User: How does this minibinder sit on its target, a helix-turn-helix transcriptional regulator from Hyphomicrobiales?

Target: MASDQEKFEKQERAKRLKAARETAGISGPKGVVSASDGQINENVYKGHESGRNGFSVSDGRVYADLFDVSLEWLYLGEGSPTKSKPIARKAKGETEVKELLRQIEGLPEAAIEPLWGLVTFYLPKGDDQSEDSPSRDQSEPASLHRV

Starting binder: SFEAEKRRYESNMRASEGTADQLEREGRLDSARILRDLLEAIREKFEEYARVSEKVERRAAAQ

Predicted structure:
Amino acid sequence: MASDQEKFEKQERAKRLKAARETAGISGPKGVVSASDGQINENVYKGHESGRNGFSVSDGRVYADLFDVSLEWLYLGEGSPTKSKPIARKAKGETEVKELLRQIEGLPEAAIEPLWGLVTFYLPKGDDQSEDSPSRDQSEPASLHRV
Amino acid sequence: SFEAEKRRYESNMRASEGTADQLEREGRLDSARILRDLLEAIREKFEEYARVSEKVERRAAAQ
């Protein structure tokens, strides 16, 4: 028995997800694929936005970052859909993070692996969600030194 | 799982904060500041994710 509460919350999440996409100016699931550089699967997204399939908090984090909304509002319906500070910070994606890392002179070699583990969480990709890309993503700590 | 993810995050954050402290002791003040700013941004995102995840788990357990 999926509780009536769980069904209601699943449907309300889907409504908020759609509202967030529309407010972000993204024109449907194909627009989501484009905005995420192909990292979000169109059919998976359709199932989430329609309410047919529930999505995880981890999926919600990716969507909240992409649409620039609060995760608490998106997933739980709590608080405001906007973050407390306006989002010039959307420009803090992968490119800005790489630029910041380049500016950190004197990083010891031992710091690379822990920092990379954090950076992959910070980026919109959310590495823990991709189980089908083990060969490249799993070997990356050592490759940071090729520069 | 969220608990394993949280442990990895905490371990990596602790190590990276230690790196910032070391950079500061070496007199690399700009590097330490840049690293701490990055870590603060990452912490904010993880804390939101963790707060929501923990609320979800607590609500499921109460049902």

Reply: Nothing here is measured in a lab: structures and outcomes alike are computed. The binder has two helices joined by a loop. Helix 1 lies along target P108, A111, P114 and L118. Helix 2 runs from target I104 past F121 and Y122 to a largely hydrophobic patch around V57, L71, Y75 and L76, with salt bridges alongside. This design is the first parent sequence, replaced whenever another outranks it.

User: Binder E5 has no steady contact, while Y49 packs against target V57, S58, R61, L71 and F121. Statement: E5R/Y49F would impair recognition of the target. True?

Reply: True, predicted recognition falls sharply. R5 pairs with target D65 and touches F121, but F49 has no steady contact, and binder K45 loses its D65 salt bridge. The tyrosine hydroxyl may help seat the ring, or R5 may compete with K45.

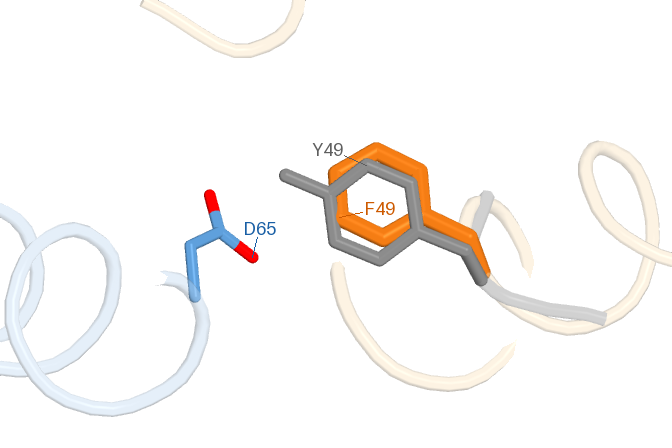
Y49F near target D65, with the old binder overlaid on the new pose; old side chains are grey, new ones orange and target residues blue. Throughout, dashed lines are the polar contacts of just the one model drawn; the text goes by what most predictions agree on, which may be fewer bonds.

User: Binder R28 touches target G106, L35 touches I104 and L115, and V56 touches Y75. Can you tell me whether R28Q/L35F/V56Y improves or worsens binding?

Reply: Worsens it, in the prediction. F35 adds target L107 and Y56 adds V57 and L76, while Q28 only grazes E105. Extra aromatic bulk may fit poorly despite reaching further.

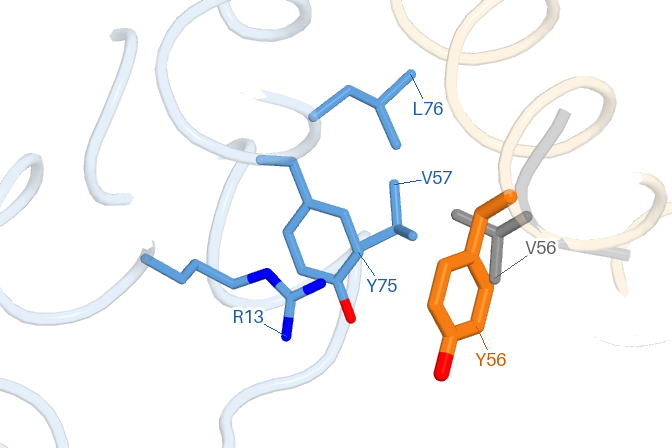
V56Y with target R13, V57, Y75 and L76.

User: Binder S16 grazes target P114, L115 and L118, L23 touches G106, and R59 pairs with E78. Does S16A/L23M/R59Q weaken binding?

Reply: Yes, it is predicted to. A16 meets target L115 and M23 shifts to L107, but neutral Q59 gives up the salt bridge. Two other salt bridges also disappear, so lost charge pairing is a plausible cause.

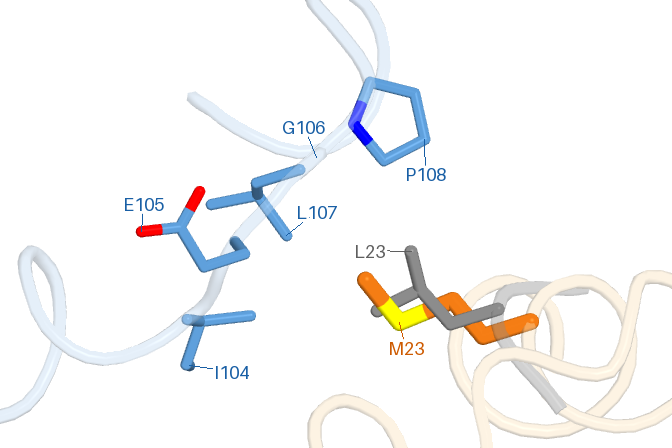
L23M with target residues I104 through P108.

User: Binder F46 rests on target F121, and V52 nestles among V57, L71, E72, Y75 and L76. Does F46L/V52T favour binding or disfavour it?

Reply: The prediction strongly disfavours it, and the pose shifts. L46 hardly reaches target F121, and T52 keeps only E72. Threonine is about valine's size, but its hydroxyl probably suits this greasy pocket poorly.

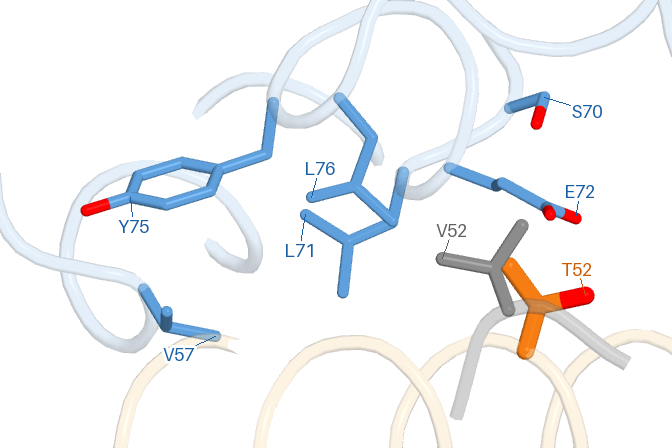
V52T with target V57, S70, L71, E72, Y75 and L76.

User: Binder L39 brushes target L115 and L118, and A41 touches Y122. Statement: L39T/A41V would impair recognition. True?

Reply: Not true; predicted recognition improves, and this becomes the parent sequence. V41 still meets target Y122, and T39 brushes L118. Valine may fill the space better, though the contacts barely change.

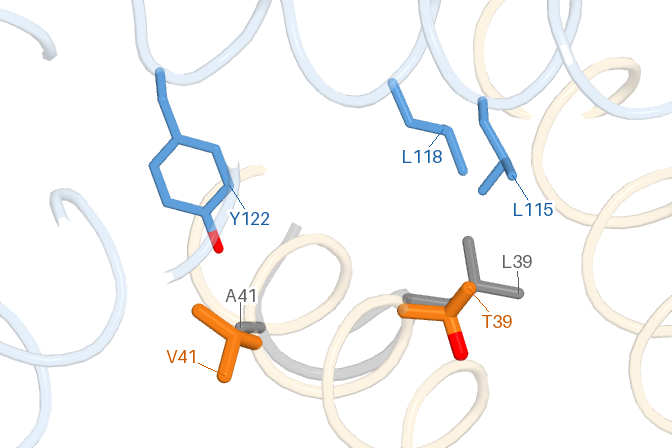
A41V and L39T with target L115, L118 and Y122.

User: Binder M13 packs against target L118, Q22 grazes P108, and R28 touches G106. Does M13R/Q22M/R28K improve or worsen binding?

Reply: It worsens predicted binding. M22 settles on target P108 and K28 keeps G106, but R13 scarcely touches L118. A charged side chain is probably a poor partner for that leucine.

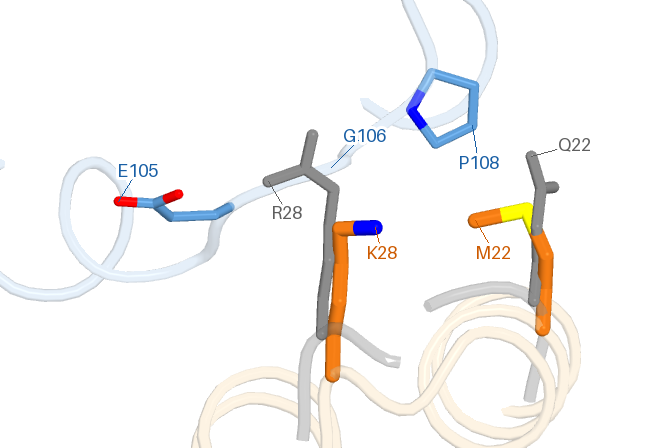
R28K and Q22M with target E105, G106 and P108.

User: Binder Y9 touches target L118, I42 touches L118 and Y122, and V56 touches Y75. Does Y9W/I42M/V56F weaken binding?

Reply: Yes, predicted binding drops steeply. W9 adds target F121, F56 adds L76, and M42 keeps its neighbours but loses a backbone hydrogen bond to Y122. Larger rings may crowd the fit, though no single mutation can be blamed.

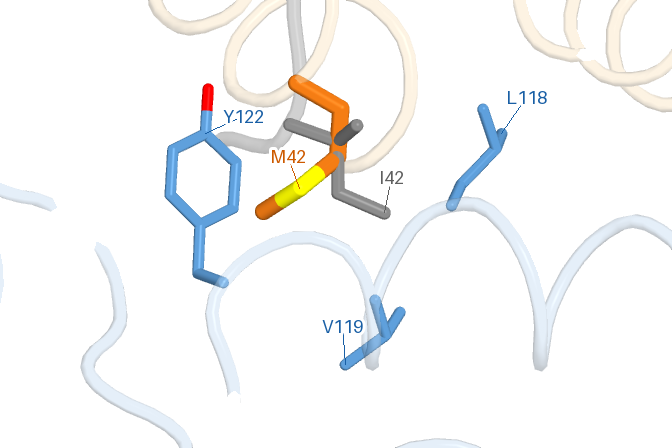
I42M with target L118, V119 and Y122.

User: Take just M13R/R28K, at the positions touching target L118 and G106. Does that favour binding or disfavour it?

Reply: It strongly disfavours predicted binding. Again R13 nearly loses target L118 while K28 holds G106. The loss is milder with Q22M included, suggesting that methionine helps there.

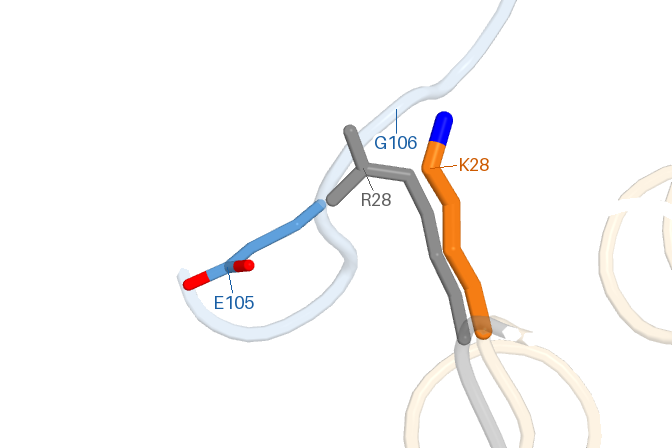
R28K with target E105 and G106.

User: Binder I34 touches target L100 and I104, and V52 occupies its pocket. Statement: I34V/V52I would impair recognition. True?

Reply: True, according to the prediction. V34 keeps both partners, but I52 loses target V57 and Y75, and binder E48 and Y49 leave target L71. Even one extra carbon may be too much for this pocket.

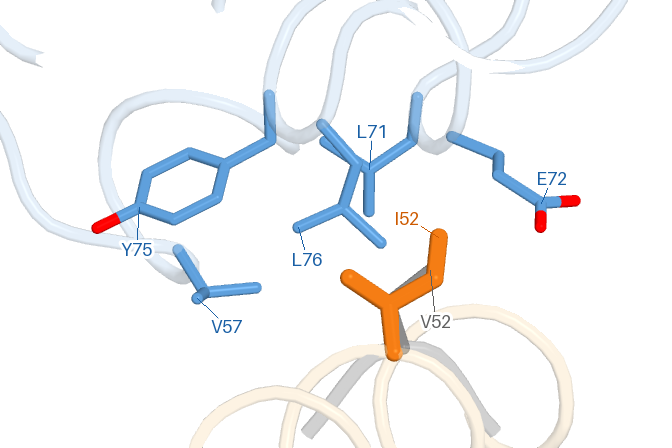
V52I with target V57, L71, E72, Y75 and L76.

User: Binder E3 has no steady contact, and R28 touches target G106. Can you tell me whether E3A/R28K improves or worsens binding?

Reply: It improves predicted binding and becomes the parent sequence, carrying L39T/A41V forward. A3 stays off the target, K28 keeps target G106, and binder K45 packs against target D65. The contacts hardly explain the gain, but it points to M13R as the earlier liability.

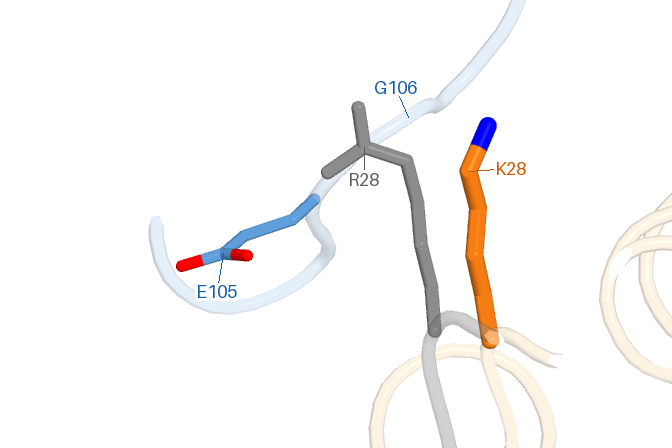
R28K with target E105 and G106.

User: Binder N12 packs against target P114 and L118, and L23 against G106. Does N12G/L23F weaken binding?

Reply: Yes, greatly, as modelled. G12 barely reaches the target, F23 moves to target I104, and binder T19 leaves target P108 and A111. Glycine removes packing and may destabilise helix 1.

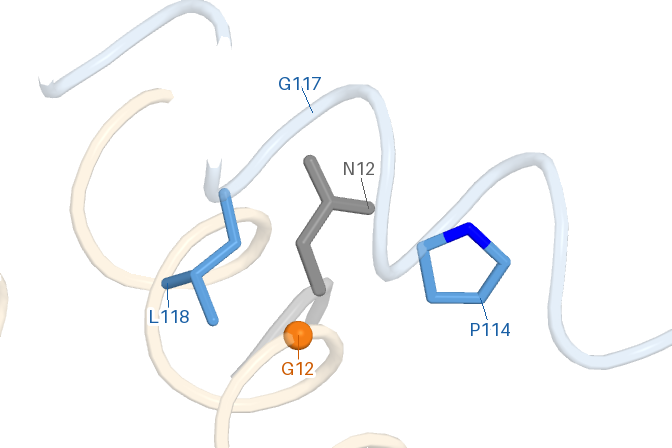
N12G with target P114, G117 and L118.

User: Binder I34 now touches target Q103 and I104, and I42 touches L118, F121 and Y122. Does I34M/I42V favour binding or disfavour it?

Reply: Disfavours it, in the prediction. M34 keeps its partners, but the shorter V42 loses target F121, and binder L23 and K28 leave target G106. Isoleucine's shape may fit position 42 best.

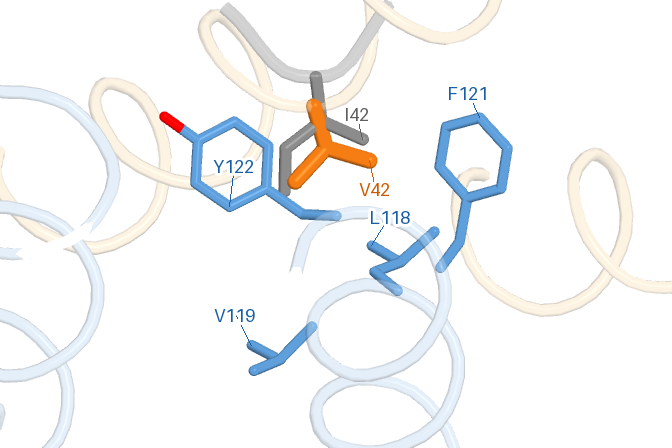
I42V with target L118, V119, F121 and Y122.

User: Binder F46 rests on target F121, and R59 pairs with E78. Statement: F46K/R59K would impair recognition. True?

Reply: True, with a large predicted loss. K46 trades target F121 for Y122, and K59 has no steady contact. Lysine cannot offer aromatic packing at 46, and may lack arginine's reach at 59.

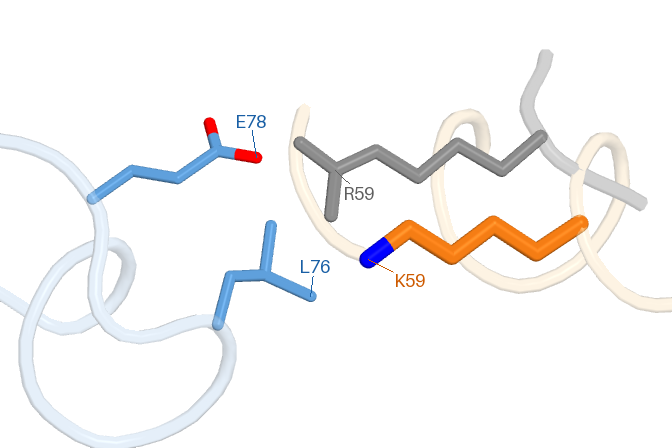
R59K with target L76 and E78.

User: Binder L38 grazes target L101 and L115, while V52 fills its pocket. Does L38I/V52H improve or worsen binding?

Reply: It worsens predicted binding greatly. No reliable placement emerges, so new contacts cannot be read. A larger, polar histidine plausibly misfits the valine pocket.

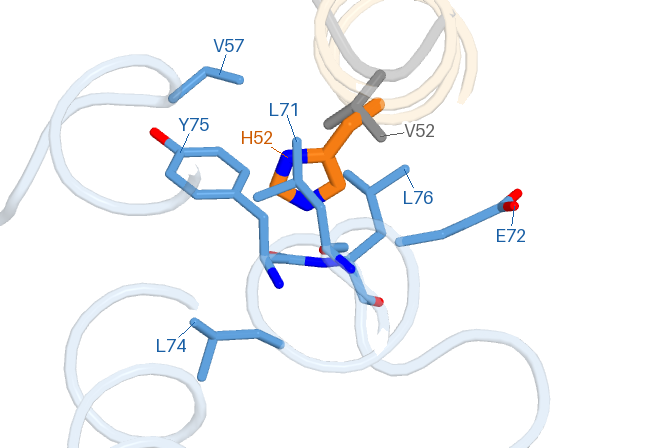
V52H laid onto the parent's pose, with target V57, L71, E72, L74, Y75 and L76.

User: Binder N12 touches target P114 and L118, and S53 grazes V57. K45 pairs with target D65 and packs against R61, F121 and Y122. Does N12A/K45S/S53A weaken binding?

Reply: Yes, a large drop is predicted. A12 keeps only target L118, A53 still grazes V57, and S45 loses all steady contact. Serine probably lacks both the length and the charge this site needs.

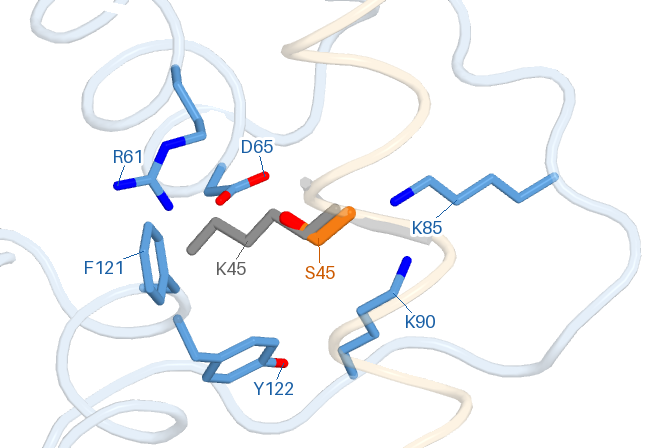
K45S with target R61, D65, K85, K90, F121 and Y122.

User: Binder I34 touches target Q103 and I104, and Y49 touches V57, S58, R61 and F121. Does I34V/Y49I favour binding or disfavour it?

Reply: It is strongly disfavoured in the prediction. V34 adds target L100, but I49 keeps only V57 and R61. Isoleucine seems too short to span the site.

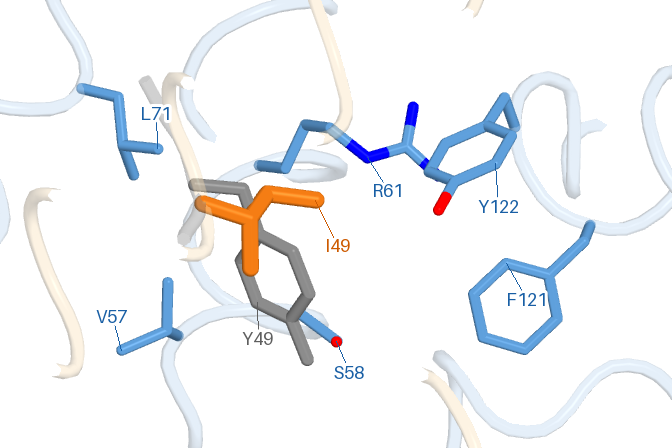
Y49I with target V57, S58, R61, L71, F121 and Y122.

User: Consider the same positions and contacts. Statement: I34L/Y49W would impair recognition. True?

Reply: True, predicted recognition falls steeply. L34 keeps its partners, and W49 retains target V57, R61 and F121 and hydrogen-bonds to S58. Local contacts explain little, though the distant hold on target G106 is lost, perhaps because the larger ring tilts the binder.

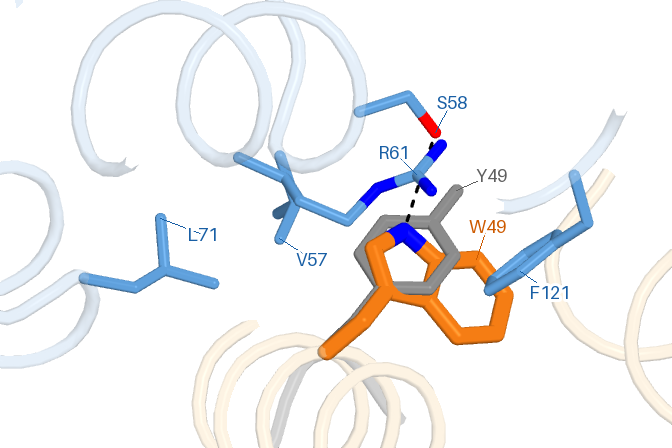
Y49W with target V57, S58, R61, L71 and F121.

User: Binder Q22 and E26 have no steady contact, and S53 grazes target V57. Can you tell me whether Q22M/E26Q/S53V improves or worsens binding?

Reply: It improves predicted binding and becomes the parent sequence. M22 packs against target P108, Q26 stays clear, and V53 still grazes V57. Methionine on proline is a plausible hydrophobic gain, consistent with its earlier showing, though the others may contribute.

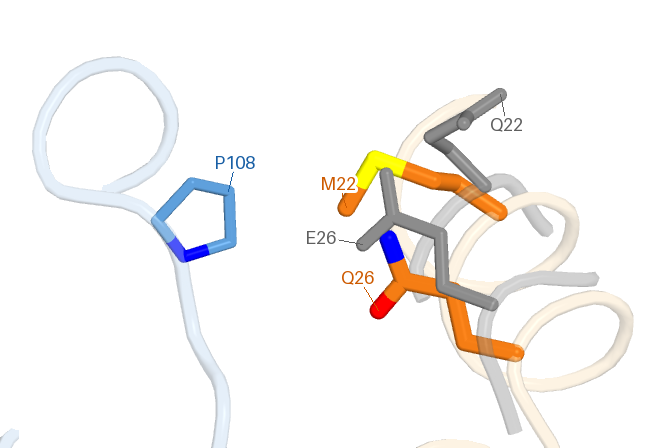
Q22M and E26Q with target P108.

User: Which design is best overall?

Reply: That one, carrying E3A/Q22M/E26Q/R28K/L39T/A41V/S53V. It ranks far above the start, with a confidently predicted interface.

Its sequence: SFAAEKRRYESNMRASEGTADMLERQGKLDSARILRDLTEVIREKFEEYARVVEKVERRAAAQ

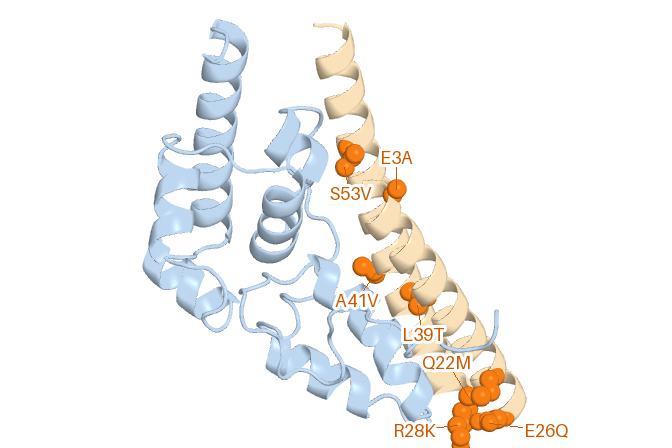
The final complex, with the target pale blue, the binder pale orange and side chains changed from the start as orange spheres.

User: What does this target want from a binder?

Reply: The predictions favour keeping the core of helix 2. Binder V52 supplies a small hydrophobe for the pocket around target L71 and Y75. Y49 spans target V57 to F121, and in the final model hydrogen-bonds to S58 and R61. Binder I42 and F46 provide branched and aromatic packing against target L118 and F121, respectively. Long, positive side chains at 45, 51, 55 and 59 meet target D65, E72 and E78.

On helix 1, they favour N12 and M13 against target L118, and methionine at 22 against P108. Gains come from designs that change the margins and leave the core alone.

They disfavour replacing Y49, adding bulk or polarity at 52, putting arginine at 13, shortening K45 or R59, and placing aromatic rings at 56. Because the mutations come in groups, these preferences remain inferences.